Designing a nanobody against a Thermicanus HPr family protein

Our target is an HPr family phosphocarrier protein from Thermicanus, and our binder is a nanobody of 115 residues. Every structure and binding outcome here comes from prediction, and none has been measured.

The target sequence: MVHQKEITVDRPLGSNDIATIVSVSNEFQSEIHIRKENKQVNLKSHLGVYSLRLAKNDEVTIICHGPDSEVALNTVVRYFMDEKPLSYSRKQ

The starting nanobody: QVQLVESGGGLVQAGGSLRLSCAASGFTSREFMVAWYRQAPGKEREWVAAILLGLGGTKYADSVKGRFTISRDNAKNTVYLQMNSLKPEDTAVYYCYVVNLNHYWGQGTQVTVSA

Predicted structure:
């Protein structure tokens, strides 16, 4: 029901990245929040996310609450990380 | 243009089985996640199942766990939802949702389960 993870923003985030993160977040059933320091905002709100002024090396917590919270968390965090695709056939 | 095509829906009696397919075309990026959502008349869209790229594996909503199986055929760029032991409450339009660097919804496929 609730899933959360503390991550480091691992890449620079431009306005297009923020727009995509917000758009993807809005398609999940779960409530999704992001916290930086003492400020927590709705990850489904473009203005909210913009107000955090997220930058590479920021430490943030992503908090998901709802029926698809684990899937939402695992998906959304990928946008904050400097990550190359992984394929793991053995997990299937 | 990126397109998702769902197929495999139909009318089936309770206790029966169907396999839904979500075939992707026009992608130039690798998928982070493929999910199935469903929407019954008069209800909000709800999550059913997902397959996560990498170590995330497969996840299921409680209402379908043990009855539905999500799988992927990488050679065909197609994701399947095997639905067994179907119940009338599984009646819905089923949508494929894909996330890579962008995100995409299919048009949906109707599943109707008669008592």
């Amino acid at each position: 029901m609730v899933h959360q993870k503390e991550i480091t923003v691992d890449r620079p985030l431009g306005s297009n990245d923020i727009a995509t993160i917000v758009s993807v977040s809005n398609e999940f059933q779960s409530e999704i929040h992001i916290r930086k320091e003492n400020k927590q905002v709705n990850l489904k709100s473009h203005l909210g996310v913009y107000s955090l002024r997220l930058a590479k090396n920021d430490e943030v917590t992503i908090i998901c609450h709802g029926p698809d919270s684990e899937v939402a968390l695992n998906t959304v965090v990928r946008y904050f990380m400097d990550e190359k695709p992984l394929s793991y056939s053995r997990k299937q | 243009q990126v397109q998702l095509v769902e197929s495999g829906g139909g009318l089936v009696q309770a206790g029966g089985s169907l396999r839904l397919s979500c075939a992707a075309s026009g992608f130039t990026s690798r998928e982070f996640m493929v999910a199935w959502y469903r929407q019954a008349p008069g209800k909000e869209r709800e999550w059913v199942a997902a397959i996560l790229l990498g170590l995330g594996g497969t996840k299921y909503a409680d209402s379908v766990k043990g009855r539905f199986t999500i799988s992927r055929d990488n050679a065909k760029n197609t994701v399947y939802l095997q639905m067994n032991s179907l119940k009338p409450e599984d009646t819905a339009v089923y949508y494929c949702y894909v996330v890579n660097l962008n995100h995409y919804w299919g048009q949906g496929t109707q599943v109707t389960v008669s008592a």

Both chains are numbered sequentially, without an antibody numbering scheme. The site is mostly helical. One stretch of the target presents S23, V24 and E27, followed by F28 and Q29 in a loop. Another runs from P67 and D68 into a helix bearing E70, V71, N74, T75, R78 and Y79. The nanobody meets this mixed polar and hydrophobic surface with its three CDR loops and part of its framework. All substitutions are in the binder, and each candidate is built on the best design so far and compared with it.

1. We begin with F32Y in CDR1 and G54D in CDR2, and predicted affinity falls sharply. Binder F32 originally lies against target R78 and Y79, while G54 just grazes target Y88. The candidate has no reliable placement, so we cannot tell whether the added hydroxyl or the new charge is responsible. We keep the starting design.

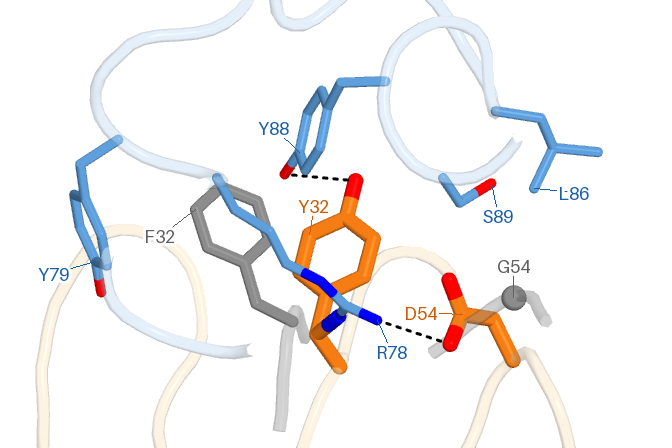
F32Y and G54D near target R78, Y79 and Y88, with old side chains gray, new ones orange and target residues blue. Dashes in these pictures mark polar contacts in a single prediction; the description keeps to bonds found in a majority of the models.

2. Next, F32Y comes with Y97F in CDR3. The pair is favored by the calculation and is carried forward. Binder Y32 still meets target R78 and Y79. F97 keeps its contact with target E27 and adds F28, a natural partner for a nonpolar ring, while binder V99 reaches target V24. This may outweigh losing the salt bridge from binder R45 to target E27 and the hydrogen bond from binder H103 to target S23. The result also casts suspicion on G54D in the first candidate.

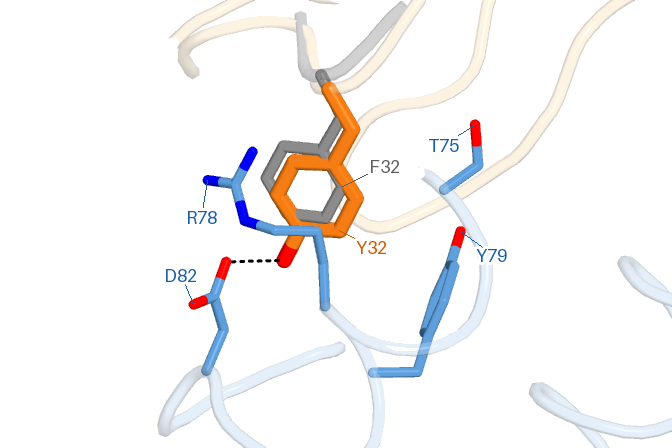
F32Y near target R78 and Y79, with the old binder laid onto the new pose.

3. N100A and H103V, both in CDR3, are predicted to be severely damaging. Binder N100 makes a backbone hydrogen bond to target Y79, and H103 rests against target S23, V24 and E27, hydrogen bonding to the last. Valine's side chain cannot supply that bond, a possible cause, but no dependable complex emerges to check it. Neither substitution stays.

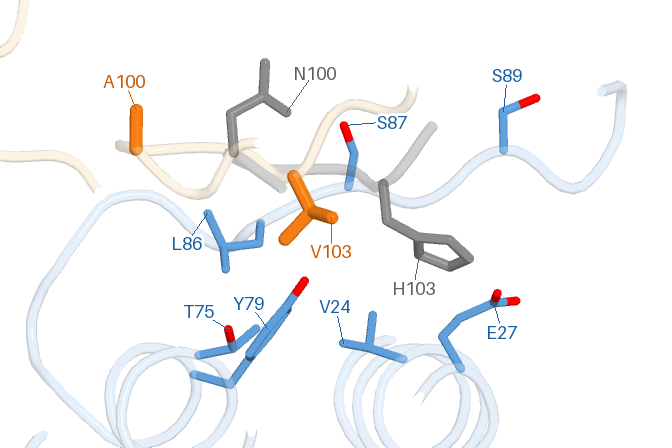
H103V and N100A, with target V24, E27 and Y79.

4. With L52G in CDR2 and N102F in CDR3, predicted affinity decreases. Glycine gives up the binder leucine's contacts with target V71 and N74, while F102 turns a slight touch on target Y79 into real packing. The nanobody repositions, and its Y32 leaves target R78 and Y79. The added ring apparently does not cover these losses, and we drop the pair.

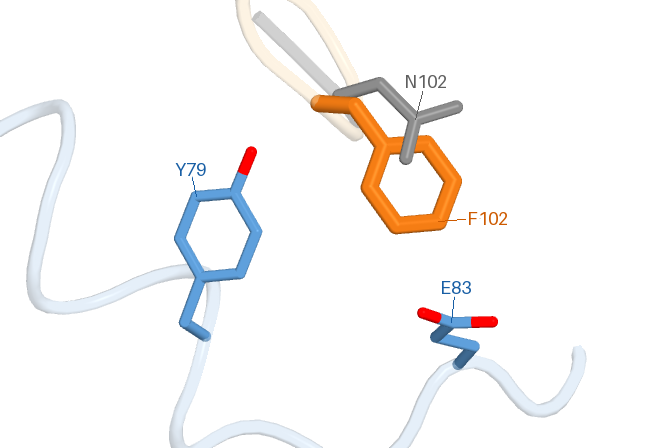
N102F near target Y79 and E83, with the old binder laid onto the new pose.

5. Y32L with F97Y underperforms badly in silico. Binder L32 stays on target R78, adding a backbone hydrogen bond, but loses Y79. The restored Y97 loses target F28. Polar bonds from binder R45 and H103 return, yet the candidate is rejected, which suggests that the aromatic contacts matter more here.

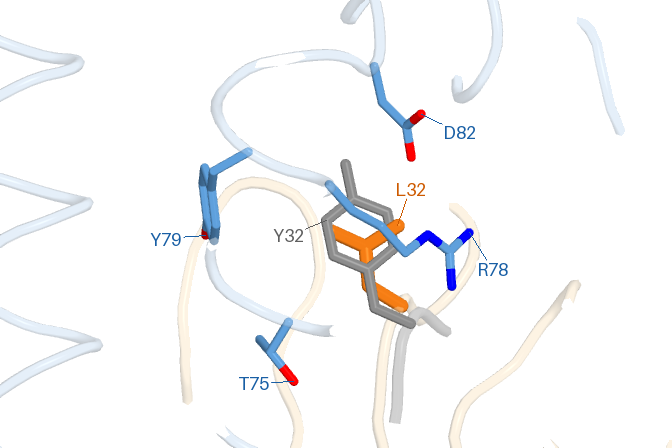
Y32L beside target T75, R78 and Y79.

6. Now take G54Y in CDR2 and L101Y in CDR3. Predicted affinity rises, and this becomes the best design so far. Binder L101 only brushes target T20 and Y79. Tyrosine settles against both, reaches L86 and S87, hydrogen bonds to D17 and makes a backbone hydrogen bond to Y79. The binder shifts, so its L53 gains a backbone hydrogen bond to target N74 while its Y32 leaves R78 and Y79. Since Y54 merely skims target R78, Y101 is the likelier contributor, though the two are not tested apart.

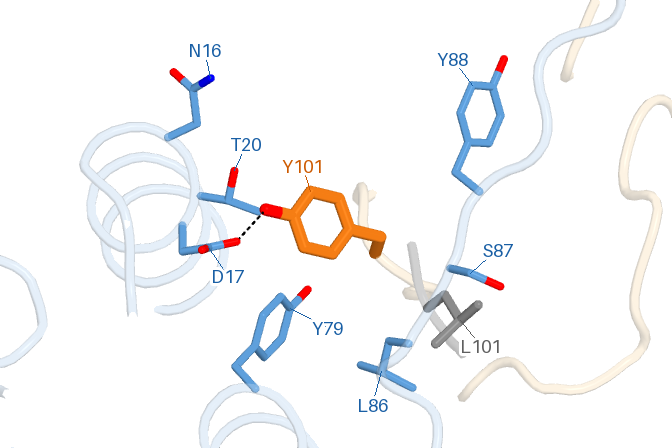
L101Y among target D17, T20, Y79, L86 and S87.

7. The CDR2 pair L53I and Y54H is disfavored by the calculation. Binder H54 makes fuller contact with target R78, but I53 loses the leucine's backbone bond to N74 and its packing against R78 and L86. Branching next to the backbone may suit this loop poorly. We retain L53 and Y54.

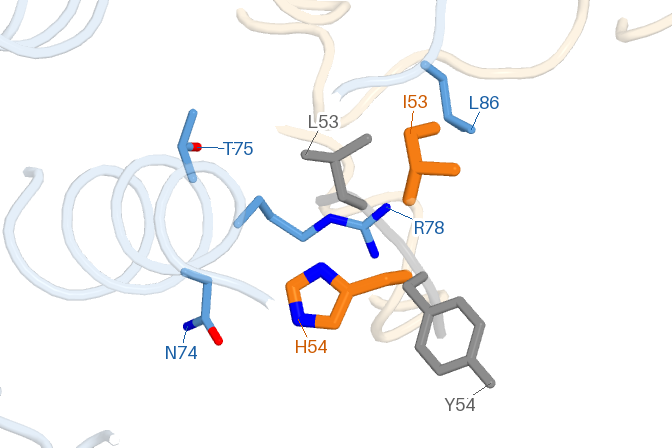
Y54H and L53I near target N74, R78 and L86.

8. For Y101T with H103K, predicted affinity falls. Binder K103 looks well suited, forming a salt bridge with target E27 and hydrogen bonds to S23. The short T101, however, only grazes target T20 and Y79 and loses the bond to D17. That loss probably outweighs whatever lysine offers, and the pair is set aside.

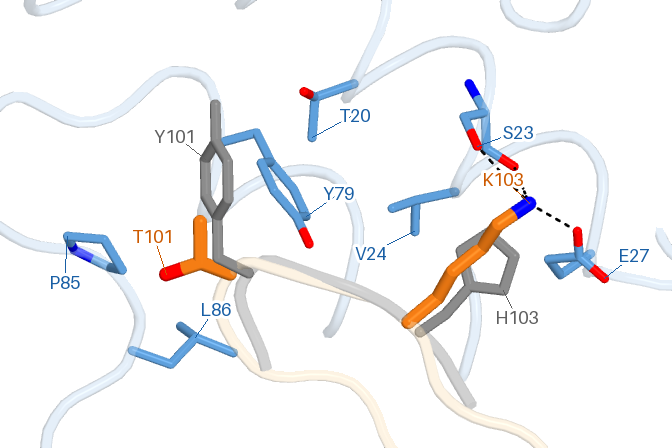
Y101T and H103K, with target T20, S23, E27 and Y79.

9. L53V with Y101H is strongly disfavored by the calculation and goes no further. Binder V53 keeps only faint contact with target N74 and R78. H101 sits loosely near target T20 and Y79, without the bond to D17. The nanobody moves, and its Y54 takes over the backbone bond to target N74. Both new side chains may simply be too short.

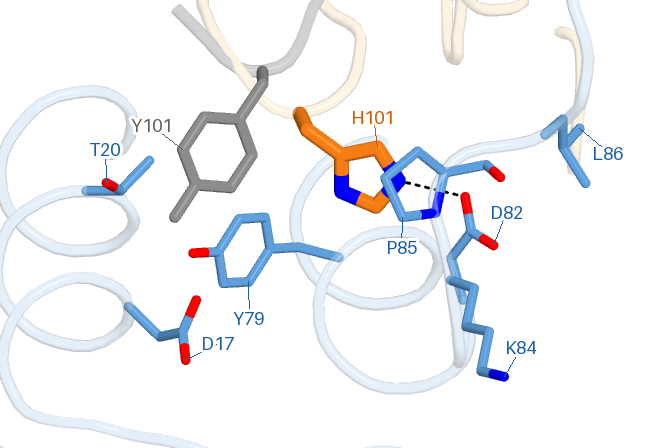
Y101H near target D17, T20, Y79 and L86.

10. L53Y and Y104L bring a steep decrease in predicted affinity, so neither is kept. Binder position 104, in CDR3, makes no lasting target contact with either residue. Y53 loses the leucine's hold on target N74, R78 and L86, and as the binder shifts, its L52 leaves target V71 and its Y101 stops packing against Y79. Position 53 seems to need a particular shape more than bulk.

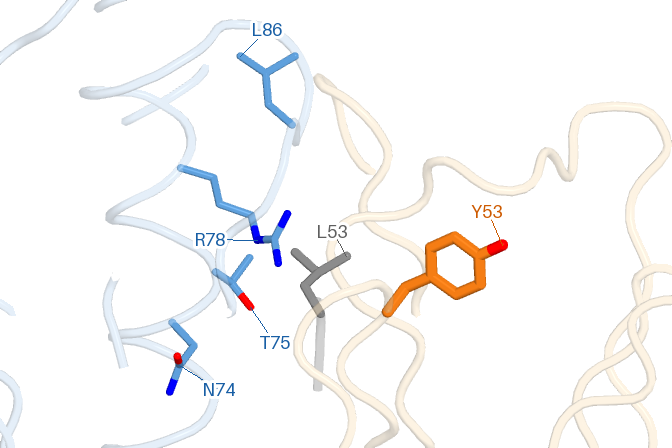
L53Y beside target N74, R78 and L86.

11. In CDR1, E31K with M33R is predicted to be highly damaging and is discarded. Binder E31 has no consistent target partner, whereas M33 lies against target F28 and V71. Putting a charge on that hydrophobic patch is a plausible cause, but the modelled complex is too uncertain to confirm it.

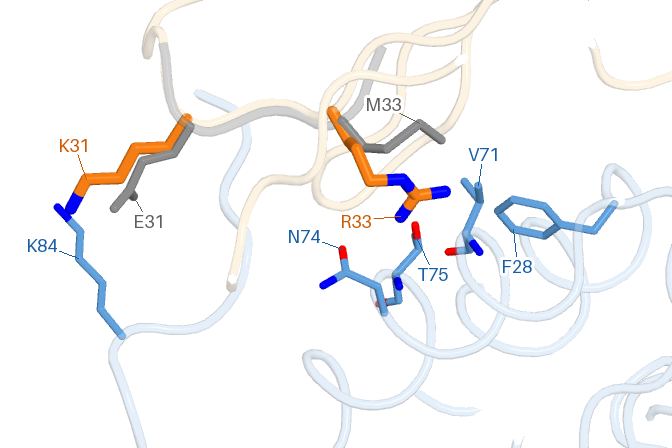
M33R and E31K, with target F28, V71 and K84, the variant laid onto the earlier design's pose.

12. With N100S and Y101N, predicted affinity falls a long way. Binder S100 preserves the backbone bond to target Y79. N101 loses target D17 and only brushes T20 and Y79, while binder L53 loses its bond to target N74. A small polar group seems a poor replacement for the ring, and the best design so far stands.

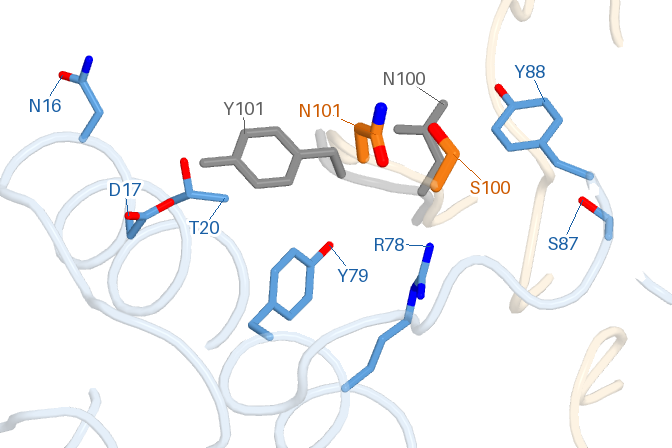
Y101N and N100S near target D17, T20 and Y79.

13. L53I paired with Y101G underperforms by a wide margin in silico, and we pass over it. No trustworthy arrangement is found. Glycine removes the whole binder side chain that spans target D17, T20, Y79 and L86, probably compounding the lost contacts seen earlier with I53.

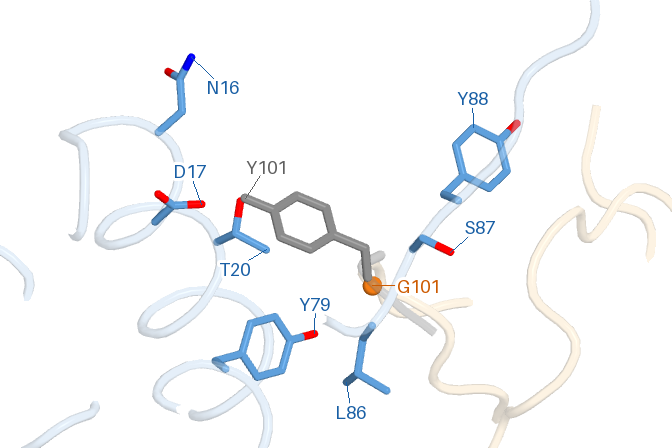
Y101G near target D17, T20, Y79 and L86, with the variant laid onto the earlier design's pose.

14. K59L in CDR2 comes with Y101F, and predicted affinity decreases. Binder L59 touches target E70 and V71 but cannot form the lysine's salt bridge to E70. F101 keeps the backbone bond to target Y79, yet loses D17 and lies against K84 instead. Either the missing charge or the missing hydroxyl could be to blame, and we keep K59 and Y101.

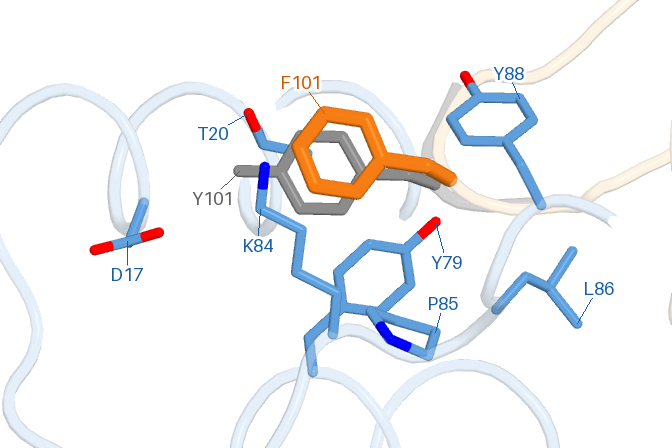
Y101F among target D17, Y79 and K84.

15. E31D with Y104F is predicted to be tolerated, with essentially no change. Neither binder position holds the target before or after, which fits a neutral result for such conservative swaps. The best design so far remains.

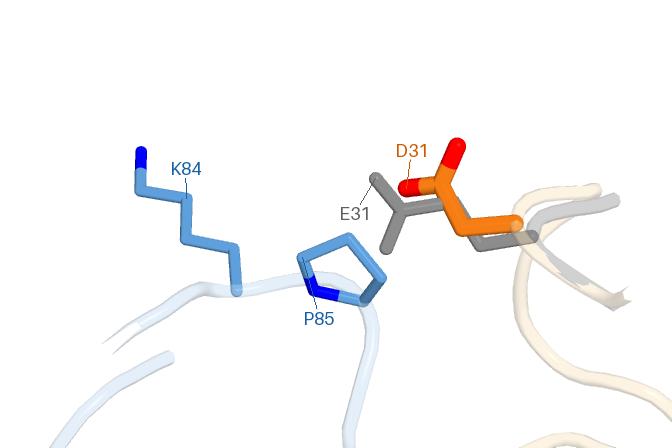
E31D near target K84 and P85.

16. Y101K with H103V makes predicted affinity fall steeply, and the pair is rejected. Lysine might in principle pair with target D17, but it lacks the binder tyrosine's flat ring, and valine cannot make the histidine's bond to target E27. With no credible complex to inspect, these remain inferences.

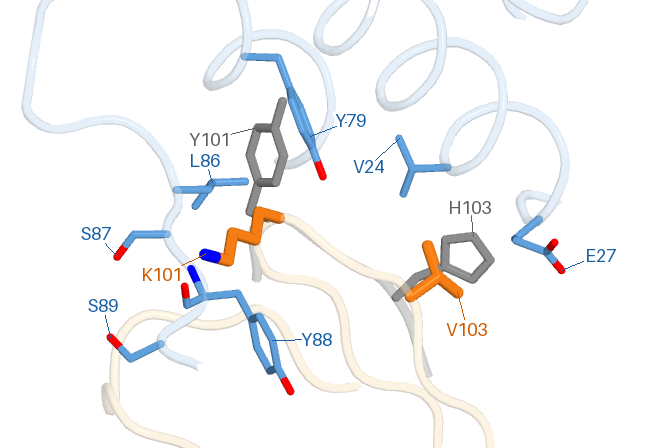
Y101K and H103V, with target E27, Y79 and L86, the variant laid onto the earlier design's pose.

The overall best is candidate 6, carrying F32Y, G54Y, Y97F and L101Y. It far outperforms the start in silico, and its interface is confidently predicted.

Its sequence: QVQLVESGGGLVQAGGSLRLSCAASGFTSREYMVAWYRQAPGKEREWVAAILLYLGGTKYADSVKGRFTISRDNAKNTVYLQMNSLKPEDTAVYYCFVVNYNHYWGQGTQVTVSA

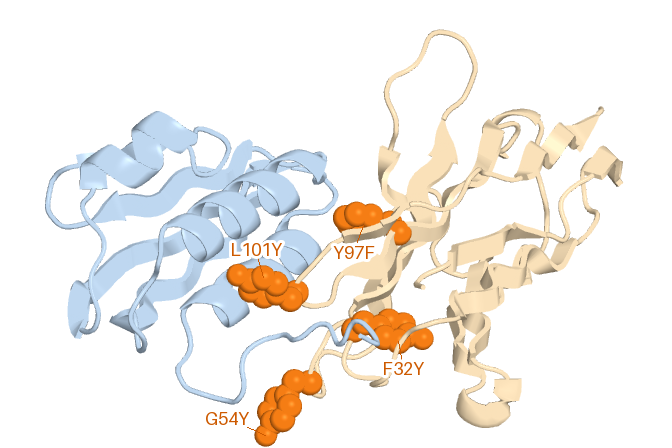
The final complex, with the target pale blue, the binder pale orange and side chains that differ from the start as orange spheres.

So what does this target want? The predictions favor a nonpolar core, with binder M33, W47, A50 and L52 around target V71, M33 and F97 against F28, and V99 against V24 and T75. They favor tyrosine at binder 101, offering a ring to target T20, Y79 and L86 and a hydroxyl for D17, and leucine at 53, beside target N74, R78 and L86. The target's acids are met by polar partners: binder H103 and W105 at E27, Y37 at D68 and K59 at E70. Binder Y32 and Y54 make little final contact, so their own value is uncertain.

The calculations disfavor every candidate that replaces Y101 or L53, and also those with arginine at 33, glycine at 52, aspartate at 54 or valine at 103. Because substitutions always come in pairs, treat these as likely liabilities rather than individual verdicts.